A glutamate on a short loop stood out at this site, because the heavy chain of the starting antibody gathered around it. The target was a protein from Lawsonia intracellularis, possibly a single domain, and the binder was an antibody Fv. Every structure and outcome here was predicted by computer, and none was measured.

The target sequence: MSSQYFQQIMEDFFKELGIESYKQPELTYVLTAQDFGEIIIAEQPTQWVTLLAQIGEKPFDSSILWYQDILIENSLLDKATPKPSLGLIGKTLIQNAQLPLEYLTLQLLKQWIEFFLKIAVENQKRFIVNWKENV

The starting Fv: VH: QVQLVQSGAEVKKPGASVKVSCKASGYTFTSHYMNWVRQAPGQGLEWMGNIDPYSGTINYNEKFKNRVTMTRDTSTSTVYMELSSLRSEDTAVYYCARKKNGAFAYWGQGTLVTVSS VL: DIVMTQSPDSLAVSLGERATINCKSSQSLFLSLINNNSLTWYQQKPGQPPKLLIYWASKRASGVPDRFSGSGSGTDFTLTISSLQAEDVAVYYCQNSRGSNQTFGGGTKVEIK

Backbone model:
């Protein structure tokens, strides 16, 4: 039941972009953005839609302060706008966000992915490419 | 190694139908759309439509909407394209093709369909 | 439908010289959400299916020599062969891969002068 609604939104989304959907088992969709990489869009857990992206690998010469800054970013203190969460799988920094499926519309999905990608690019620059220790 | 292997050449009379098969291997069949592109002798390329093997959903080039049918068999990883009410201008090589990064990276060998009285 | 216009229809170039092929779309092919130009270039030799050369307007496909390059954005695109080789004699097609109807340019035949 919820899987059909998710599938319909996703197919409408890809159709509006004019690109073919790429999907894997368990209603997992993949969107590739030039100069960034892949965003995973999945109904996981049931009735929730999750956005996921790999931001990059922990810089070789970074210290415990790298982890600390990630945790501070997740605190959302002094943030005007809610941001996607950051997490780790091993040494890989990931970004994720979730919304209930029942409130998701095609228009909200477009705005959500646009914002998610913008933040993912910013996080890649800040935590991976241009990481500087600020003590 | 992605492979797309098509059925053999066909000769048909005007008004008949033709069904071309495309067997896919080397990837997860249901993860990607399959496209059909044709090329008349000495002419350019014309997209006919595609099918999502996961759902069976079809997107048509409007030119062919009333004459083309696409189906798939997930147990054999095969898609089919059937063109009905054939005319002499339907004489062409018919290709199946799969995208990577938005571009047709993988093509079948092509199937010549000749329509002559 | 997005109309794809290639120029010239045919082109004769001396070995080792530069060949330039233009492609113009009737609508922008830029997808701002994912930062892509949905423009593709193919090479086709007689009796063969098309071969992918360039995707996203400027990215070379795997195994494509460095002498092939794509440029442009929006509605105006160019394929350049910096030093034509004998094996580059073929017909070249641009393609819109954005819209619901995937449209191809009319082709450009490249020959040795």
């Amino acid at each position: 039941m919820s899987s059909q609604y998710f599938q319909q939104i996703m197919e409408d989304f890809f159709k509006e972009l004019g690109i073919e959907s790429y999907k894997q088992p368990e209603l997992t969709y993949v969107l590739t953005a030039q100069d960034f990489g892949e965003i995973i869009i999945a109904e996981q857990p049931t009735q929730w839609v999750t956005l996921l992206a790999q931001i990059g690998e922990k810089p070789f010469d970074s210290s415990i302060l790298w982890y600390q800054d990630i945790l501070i970013e997740n605190s959302l203190l002094d943030k005007a706008t809610p941001k996607p969460s950051l997490g780790l799988i091993g040494k890989t920094l990931i970004q994720n966000a979730q919304l209930p499926l029942e409130y998701l519309t095609l228009q909200l999905l477009k705005q959500w992915i646009e914002f998610f990608l913008k933040i993912a690019v910013e996080n890649q620059k800040r935590f991976i490419v241009n990481w500087k220790e600020n003590v | 190694q992605v492979q797309l292997v098509q059925s053999g050449a066909e000769v048909k009379k005007p008004g008949a139908s033709v069904k071309v098969s495309c067997k896919a291997s080397g990837y997860t069949f249901t993860s990607h759309y399959m496209n059909w592109v044709r090329q008349a002798p000495g002419q350019g390329l014309e997209w006919m439509g595609n099918i999502d093997p996961y759902s069976g959903t079809i997107n048509y080039n409007e030119k062919f909407k009333n004459r083309v049918t696409m189906t798939r068999d997930t147990s054999t990883s095969t898609v089919y394209m059937e063109l009905s009410s054939l005319r002499s201008e339907d004489t062409a090589v018919y290709y199946c093709a799969r995208k990577k990064n938005g571009a047709f990276a993988y093509w079948g060998q092509g199937t010549l369909v000749t329509v002559s009285s | 439908d997005i109309v794809m216009t290639q120029s010239p229809d045919s082109l004769a170039v001396s070995l080792g010289e530069r060949a330039t092929i233009n492609c113009k779309s009737s609508q922008s092919l830029f997808l701002s959400l994912i930062n892509n130009n949905s423009l593709t270039w193919y090479q086709q030799k007689p009796g063969q299916p098309p071969k992918l050369l360039i995707y996203w307007a400027s990215k070379r496909a795997s195994g494509v020599p460095d002498r092939f390059s794509g440029s442009g954005s929006g509605t105006d695109f160019t394929l350049t062969i910096s030093s034509l080789q004998a094996e580059d004699v073929a017909v070249y097609y641009c393609q819109n891969s954005r819209g619901s109807n995937q449209t191809f340019g009319g082709g450009t035949k490249v020959e040795i002068k």

Numbering runs sequentially along each chain, with H: marking the heavy chain, L: the light chain, and no prefix the target. That glutamate, E20, hydrogen-bonded to H:N35 and H:N50 and lay against H:Y33 and H:K99. Each candidate was built on the best design so far, the reference.

Against the target, the H:H32Y form was predicted to perform far worse than the reference. The histidine, in CDR-H1, had rested on Y22. Tyrosine kept an aromatic ring there, but the complex could not be placed reliably, leaving the cause unclear.

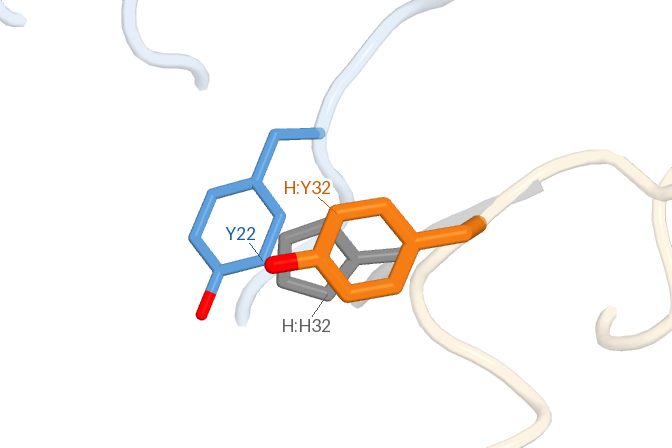
H:H32Y beside Y22, with the old side chain in gray, the new one in orange and the target in blue. Each close-up shows one of several predicted models, with close polar atoms joined by dashes; the text goes by what most predictions agree on, which may be fewer bonds.

With H:S31E + H:K99R + L:L31D, the binder was expected to bind much less strongly. H:S31 had leaned on Y22 and hydrogen-bonded to the K23 backbone, H:K99 had lain against E20, and L:L31 had grazed L17 and I19. Burying an acid near those greasy side chains could be costly, but no dependable pose emerged, and no swap could be singled out.

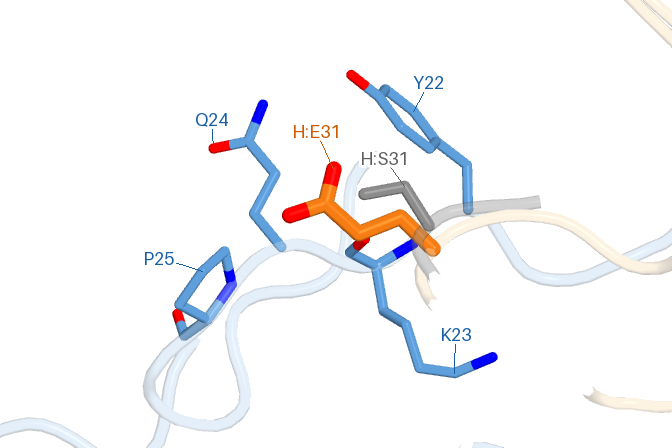
H:S31E laid onto the earlier design's pose, near Y22, K23, Q24 and P25.

Modeled next was H:Y54R, and it appeared to impair binding severely. The CDR-H2 tyrosine had covered K23 and L27, and the arginine form had no trustworthy pose. Plausibly a ring suited the leucine and the lysine's hydrocarbon stem better than another positive charge did.

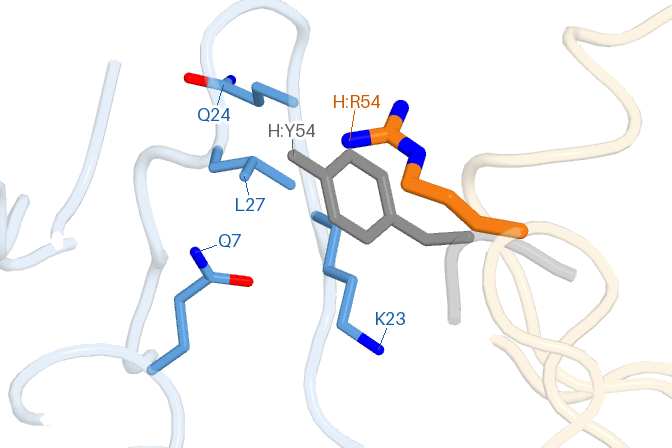
H:Y54R with Q7, K23, Q24 and L27.

The H:H32M + L:W56Q + L:S97T candidate fell far below the reference in the prediction. H:H32 had met Y22, L:W56 had spread over T32 and Q34, and L:S97 had just reached G18. Two rings disappeared at once, but without a credible placement their share in the loss was unknown.

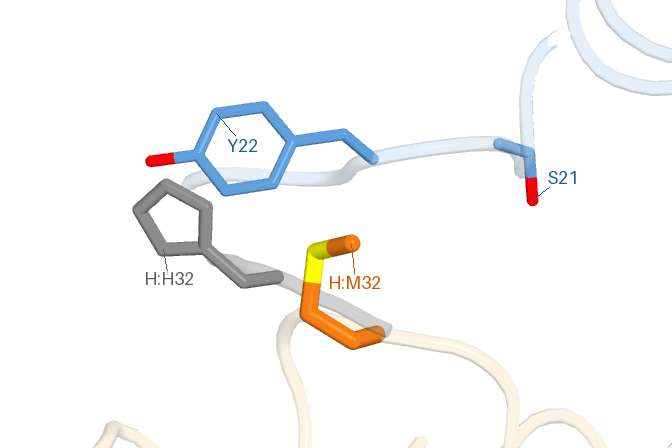
H:H32M near S21 and Y22.

Given H:Y54G + L:N36Y + L:K59N, the binder was predicted to hold the target far more weakly. Glycine removed the cover over K23 and L27, tyrosine replaced an amide bonded to the Q34 backbone, and L:K59 had only skimmed Q34 and D35. Either of the first two might have mattered, though the complex was too uncertain to tell.

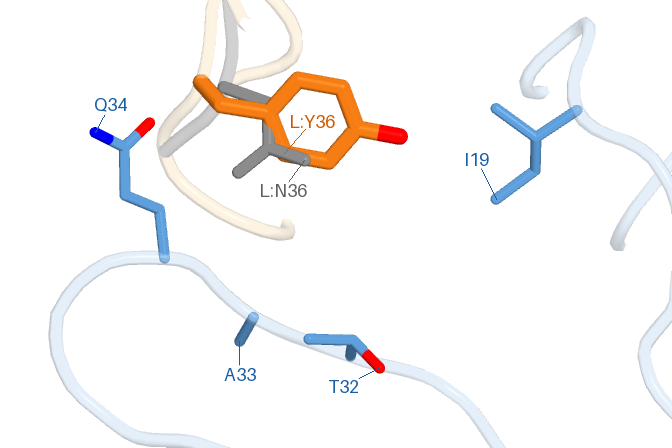
L:N36Y among I19, T32, A33 and Q34.

When H:Y33W was modeled, it appeared to enhance binding. The CDR-H1 tyrosine had lain on E20 and hydrogen-bonded to E11. Tryptophan stayed on E20 and traded the E11 bond for one to S21. A broader ring with its own hydrogen-bond donor seemed to suit this loop, and the candidate became the reference.

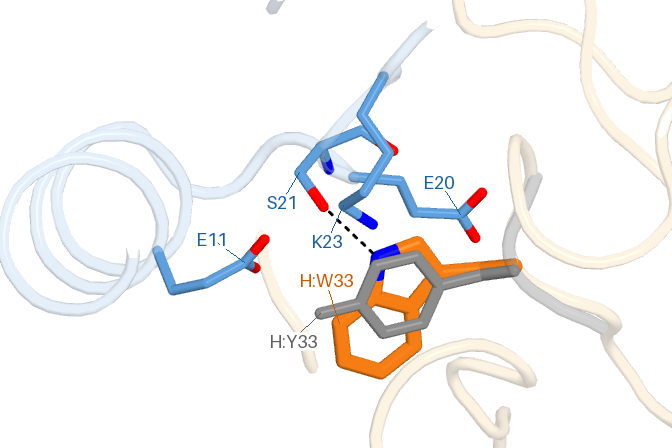
H:Y33W with E11, E20, S21 and K23.

The L:N35Y + L:R98S + L:Q102N form performed far worse than this reference in the calculation. All three original residues had been marginal, with L:N35 near Q34 and D35, L:R98 near L17 and G18, and L:Q102 near E20. Such faint contacts did not explain why the pose became unreliable.

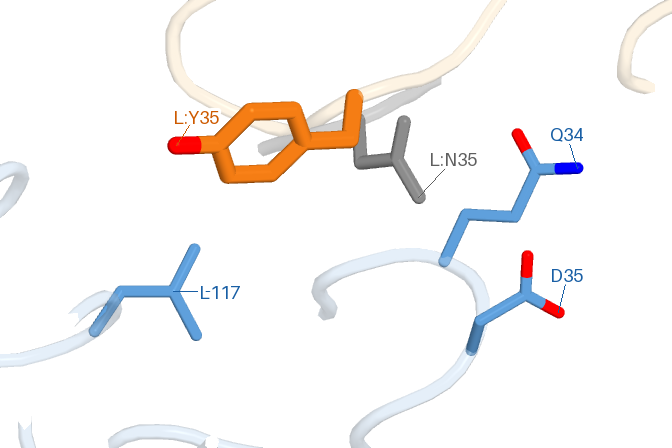
L:N35Y near Q34, D35 and L117.

Carrying H:S31K, the binder was expected to bind much less tightly. Serine had sat against Y22 and paired backbone to backbone with K23, whereas lysine yielded no convincing complex. Glutamate had also been part of a steep loss here, so long side chains of either charge may fit this close approach poorly.

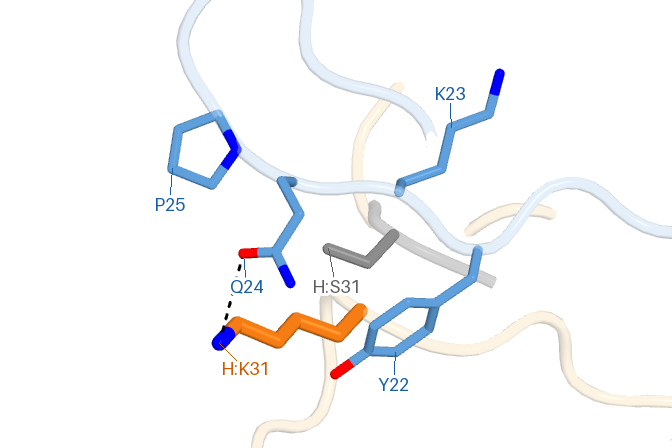
H:S31K beside Y22, K23, Q24 and P25.

The model of H:H32R + L:L33E + L:G99L pointed to enhanced binding. H:R32 rested on Y22 as histidine had. In CDR-L1, L:E33 kept the leucine's contact with L17, gave up F13 and E114, and formed a salt bridge with K110. In CDR-L3, L:L99 preserved the glycine's backbone bond to G18 while adding packing against G18, I19 and E20. Elsewhere, H:W33 settled against S21, and H:S31 lost its side-chain bond to the K23 backbone. The charge pair and the fuller cover of the loop were both plausible contributors, but neither was isolated. All three swaps entered the reference.

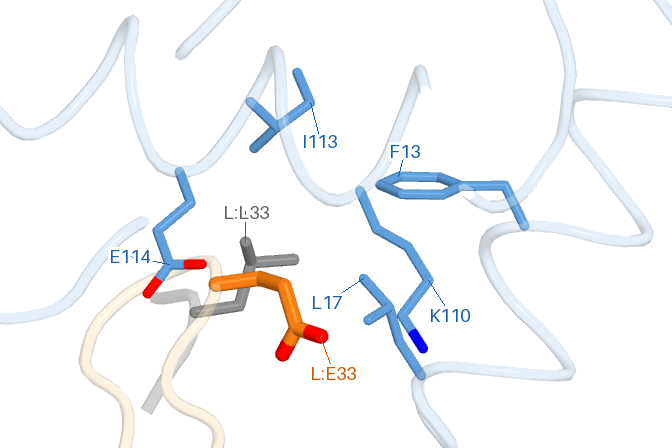
L:L33E with F13, L17, K110, I113 and E114.

The L:W56T form was predicted to do worse than the reference. In CDR-L2, tryptophan had spanned T32 and Q34, while threonine reached only Q34. L:N36 picked up packing on Q34, but that apparently did not replace the broad ring.

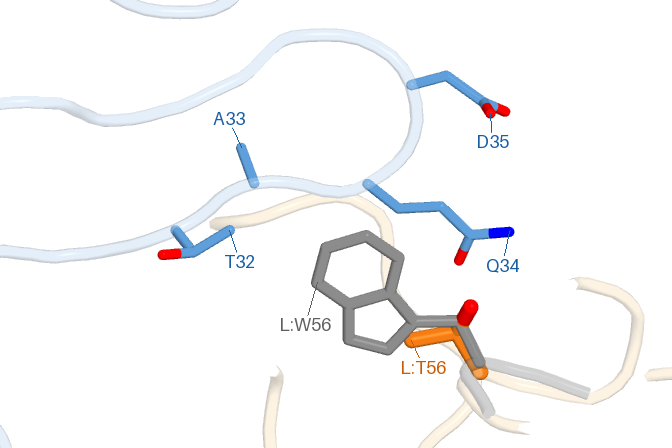
L:W56T beside T32, A33, Q34 and D35.

With H:N50K + H:Y54F + L:R98Y, computed binding was far weaker. H:N50 had hydrogen-bonded to E20, H:Y54 had covered K23 and L27, and L:R98 had by then gained a bond to the L17 backbone. A lysine near E20 might sound attractive, yet this combination found no secure pose, and the loss could not be assigned to one swap.

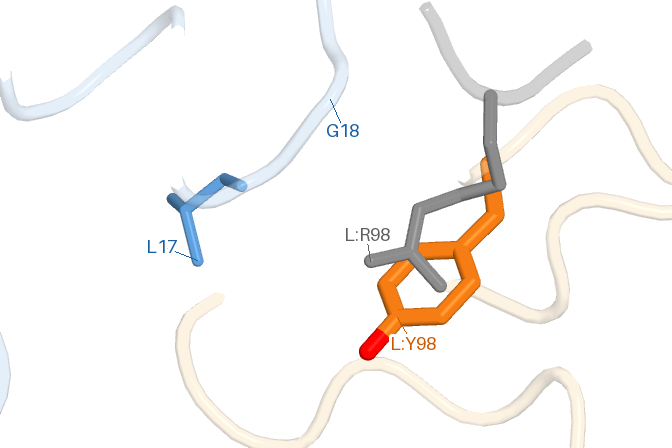
L:R98Y near L17 and G18.

Modeling L:S38V suggested that it impaired binding. This CDR-L1 serine had made no lasting contact with the target. Valine brushed I19, and L:N36 gained packing on Q34, so the contacts offered no explanation for the decline.

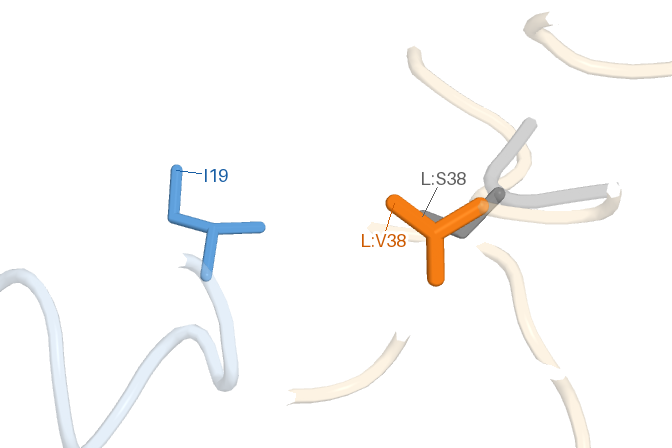
L:S38V near I19.

The H:G102N + L:S38V + L:R98K form outperformed the reference in the prediction. H:N102, in CDR-H3, and L:V38 each lightly touched I19, where their predecessors had made no steady contact. L:K98 gave up the arginine's bond to the L17 backbone and merely grazed G18. CDR-L1 also shifted its hold, as L:N36 gained packing on A33 and Q34 while L:I34 lost A33 and its backbone bond to Q34. Since valine alone had hurt, the gain presumably required one or both of its companions. The trio was carried forward.

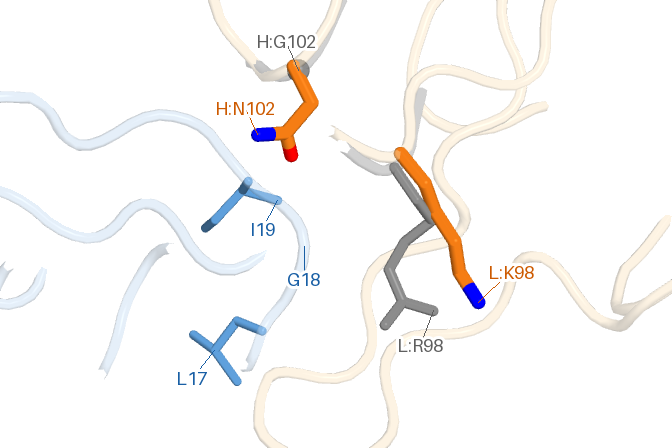
L:R98K and H:G102N with L17, G18 and I19.

Once given L:L99F, the binder was expected to bind far less strongly. Phenylalanine kept the leucine's bond to G18 and its packing on G18 and I19, and it also reached K15 and E20. L:L31 gained contact with L17, but L:N37 lost its backbone bond to Q34. Although the ring touched more of the target, its bulk may have disturbed the seating of the light chain.

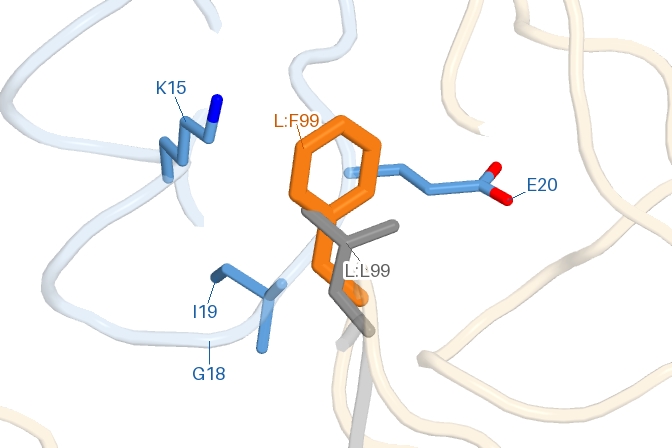
L:L99F among K15, G18, I19 and E20.

In the model, H:N50Y appeared to damage binding badly. The CDR-H2 asparagine had hydrogen-bonded to E20, and tyrosine made no steady target contact. H:W33 lost its bond to S21, and H:S31 came away from Y22 and K23. New contacts from the H:W33 backbone to E20, H:N102 to I19 and L:L31 to L17 did not compensate. The small amide probably both satisfied E20 and left room for CDR-H1 to sit properly.

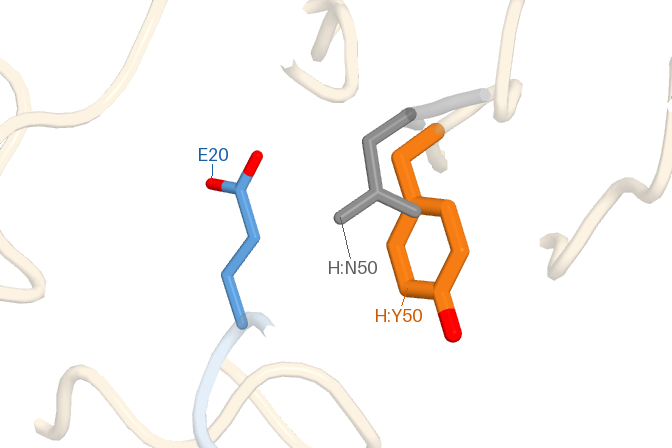
H:N50Y beside E20.

The best design overall therefore carried H:H32R + H:Y33W + H:G102N + L:L33E + L:S38V + L:R98K + L:G99L. It was predicted to bind far better than the start, with a confidently modeled interface.

Its sequence: VH: QVQLVQSGAEVKKPGASVKVSCKASGYTFTSRWMNWVRQAPGQGLEWMGNIDPYSGTINYNEKFKNRVTMTRDTSTSTVYMELSSLRSEDTAVYYCARKKNNAFAYWGQGTLVTVSS VL: DIVMTQSPDSLAVSLGERATINCKSSQSLFLSEINNNVLTWYQQKPGQPPKLLIYWASKRASGVPDRFSGSGSGTDFTLTISSLQAEDVAVYYCQNSKLSNQTFGGGTKVEIK

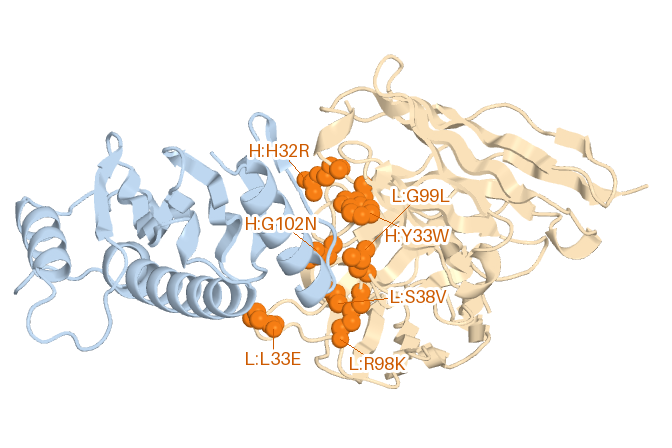
The final complex, with the target in pale blue, the binder in pale orange and the side chains that differ from the start as orange spheres.

So what did this target want? Around E20, the predictions favored the compact amides H:N35 and H:N50, the positive H:K99, and tryptophan at H:33, the only swap that helped on its own. Along Y22, K23 and L27, they favored a small serine at H:31 and tyrosine at H:54, with H:D52 forming a salt bridge to K23 and arginine accepted at H:32.

On the light chain, the favored design had a mid-sized aliphatic residue at L:99 over G18 and I19, a broad ring at L:56 over T32 and Q34, and backbone-directed hydrogen bonds from L:N36. L:I34 lay on L31 and L117, and L:E33 on L17, though its K110 salt bridge did not persist in the final model. The predictions argued against tyrosine at H:32 or H:50, long charged side chains at H:31 or H:54, phenylalanine at L:99, shrinking L:W56, and adding L:V38 without its companions.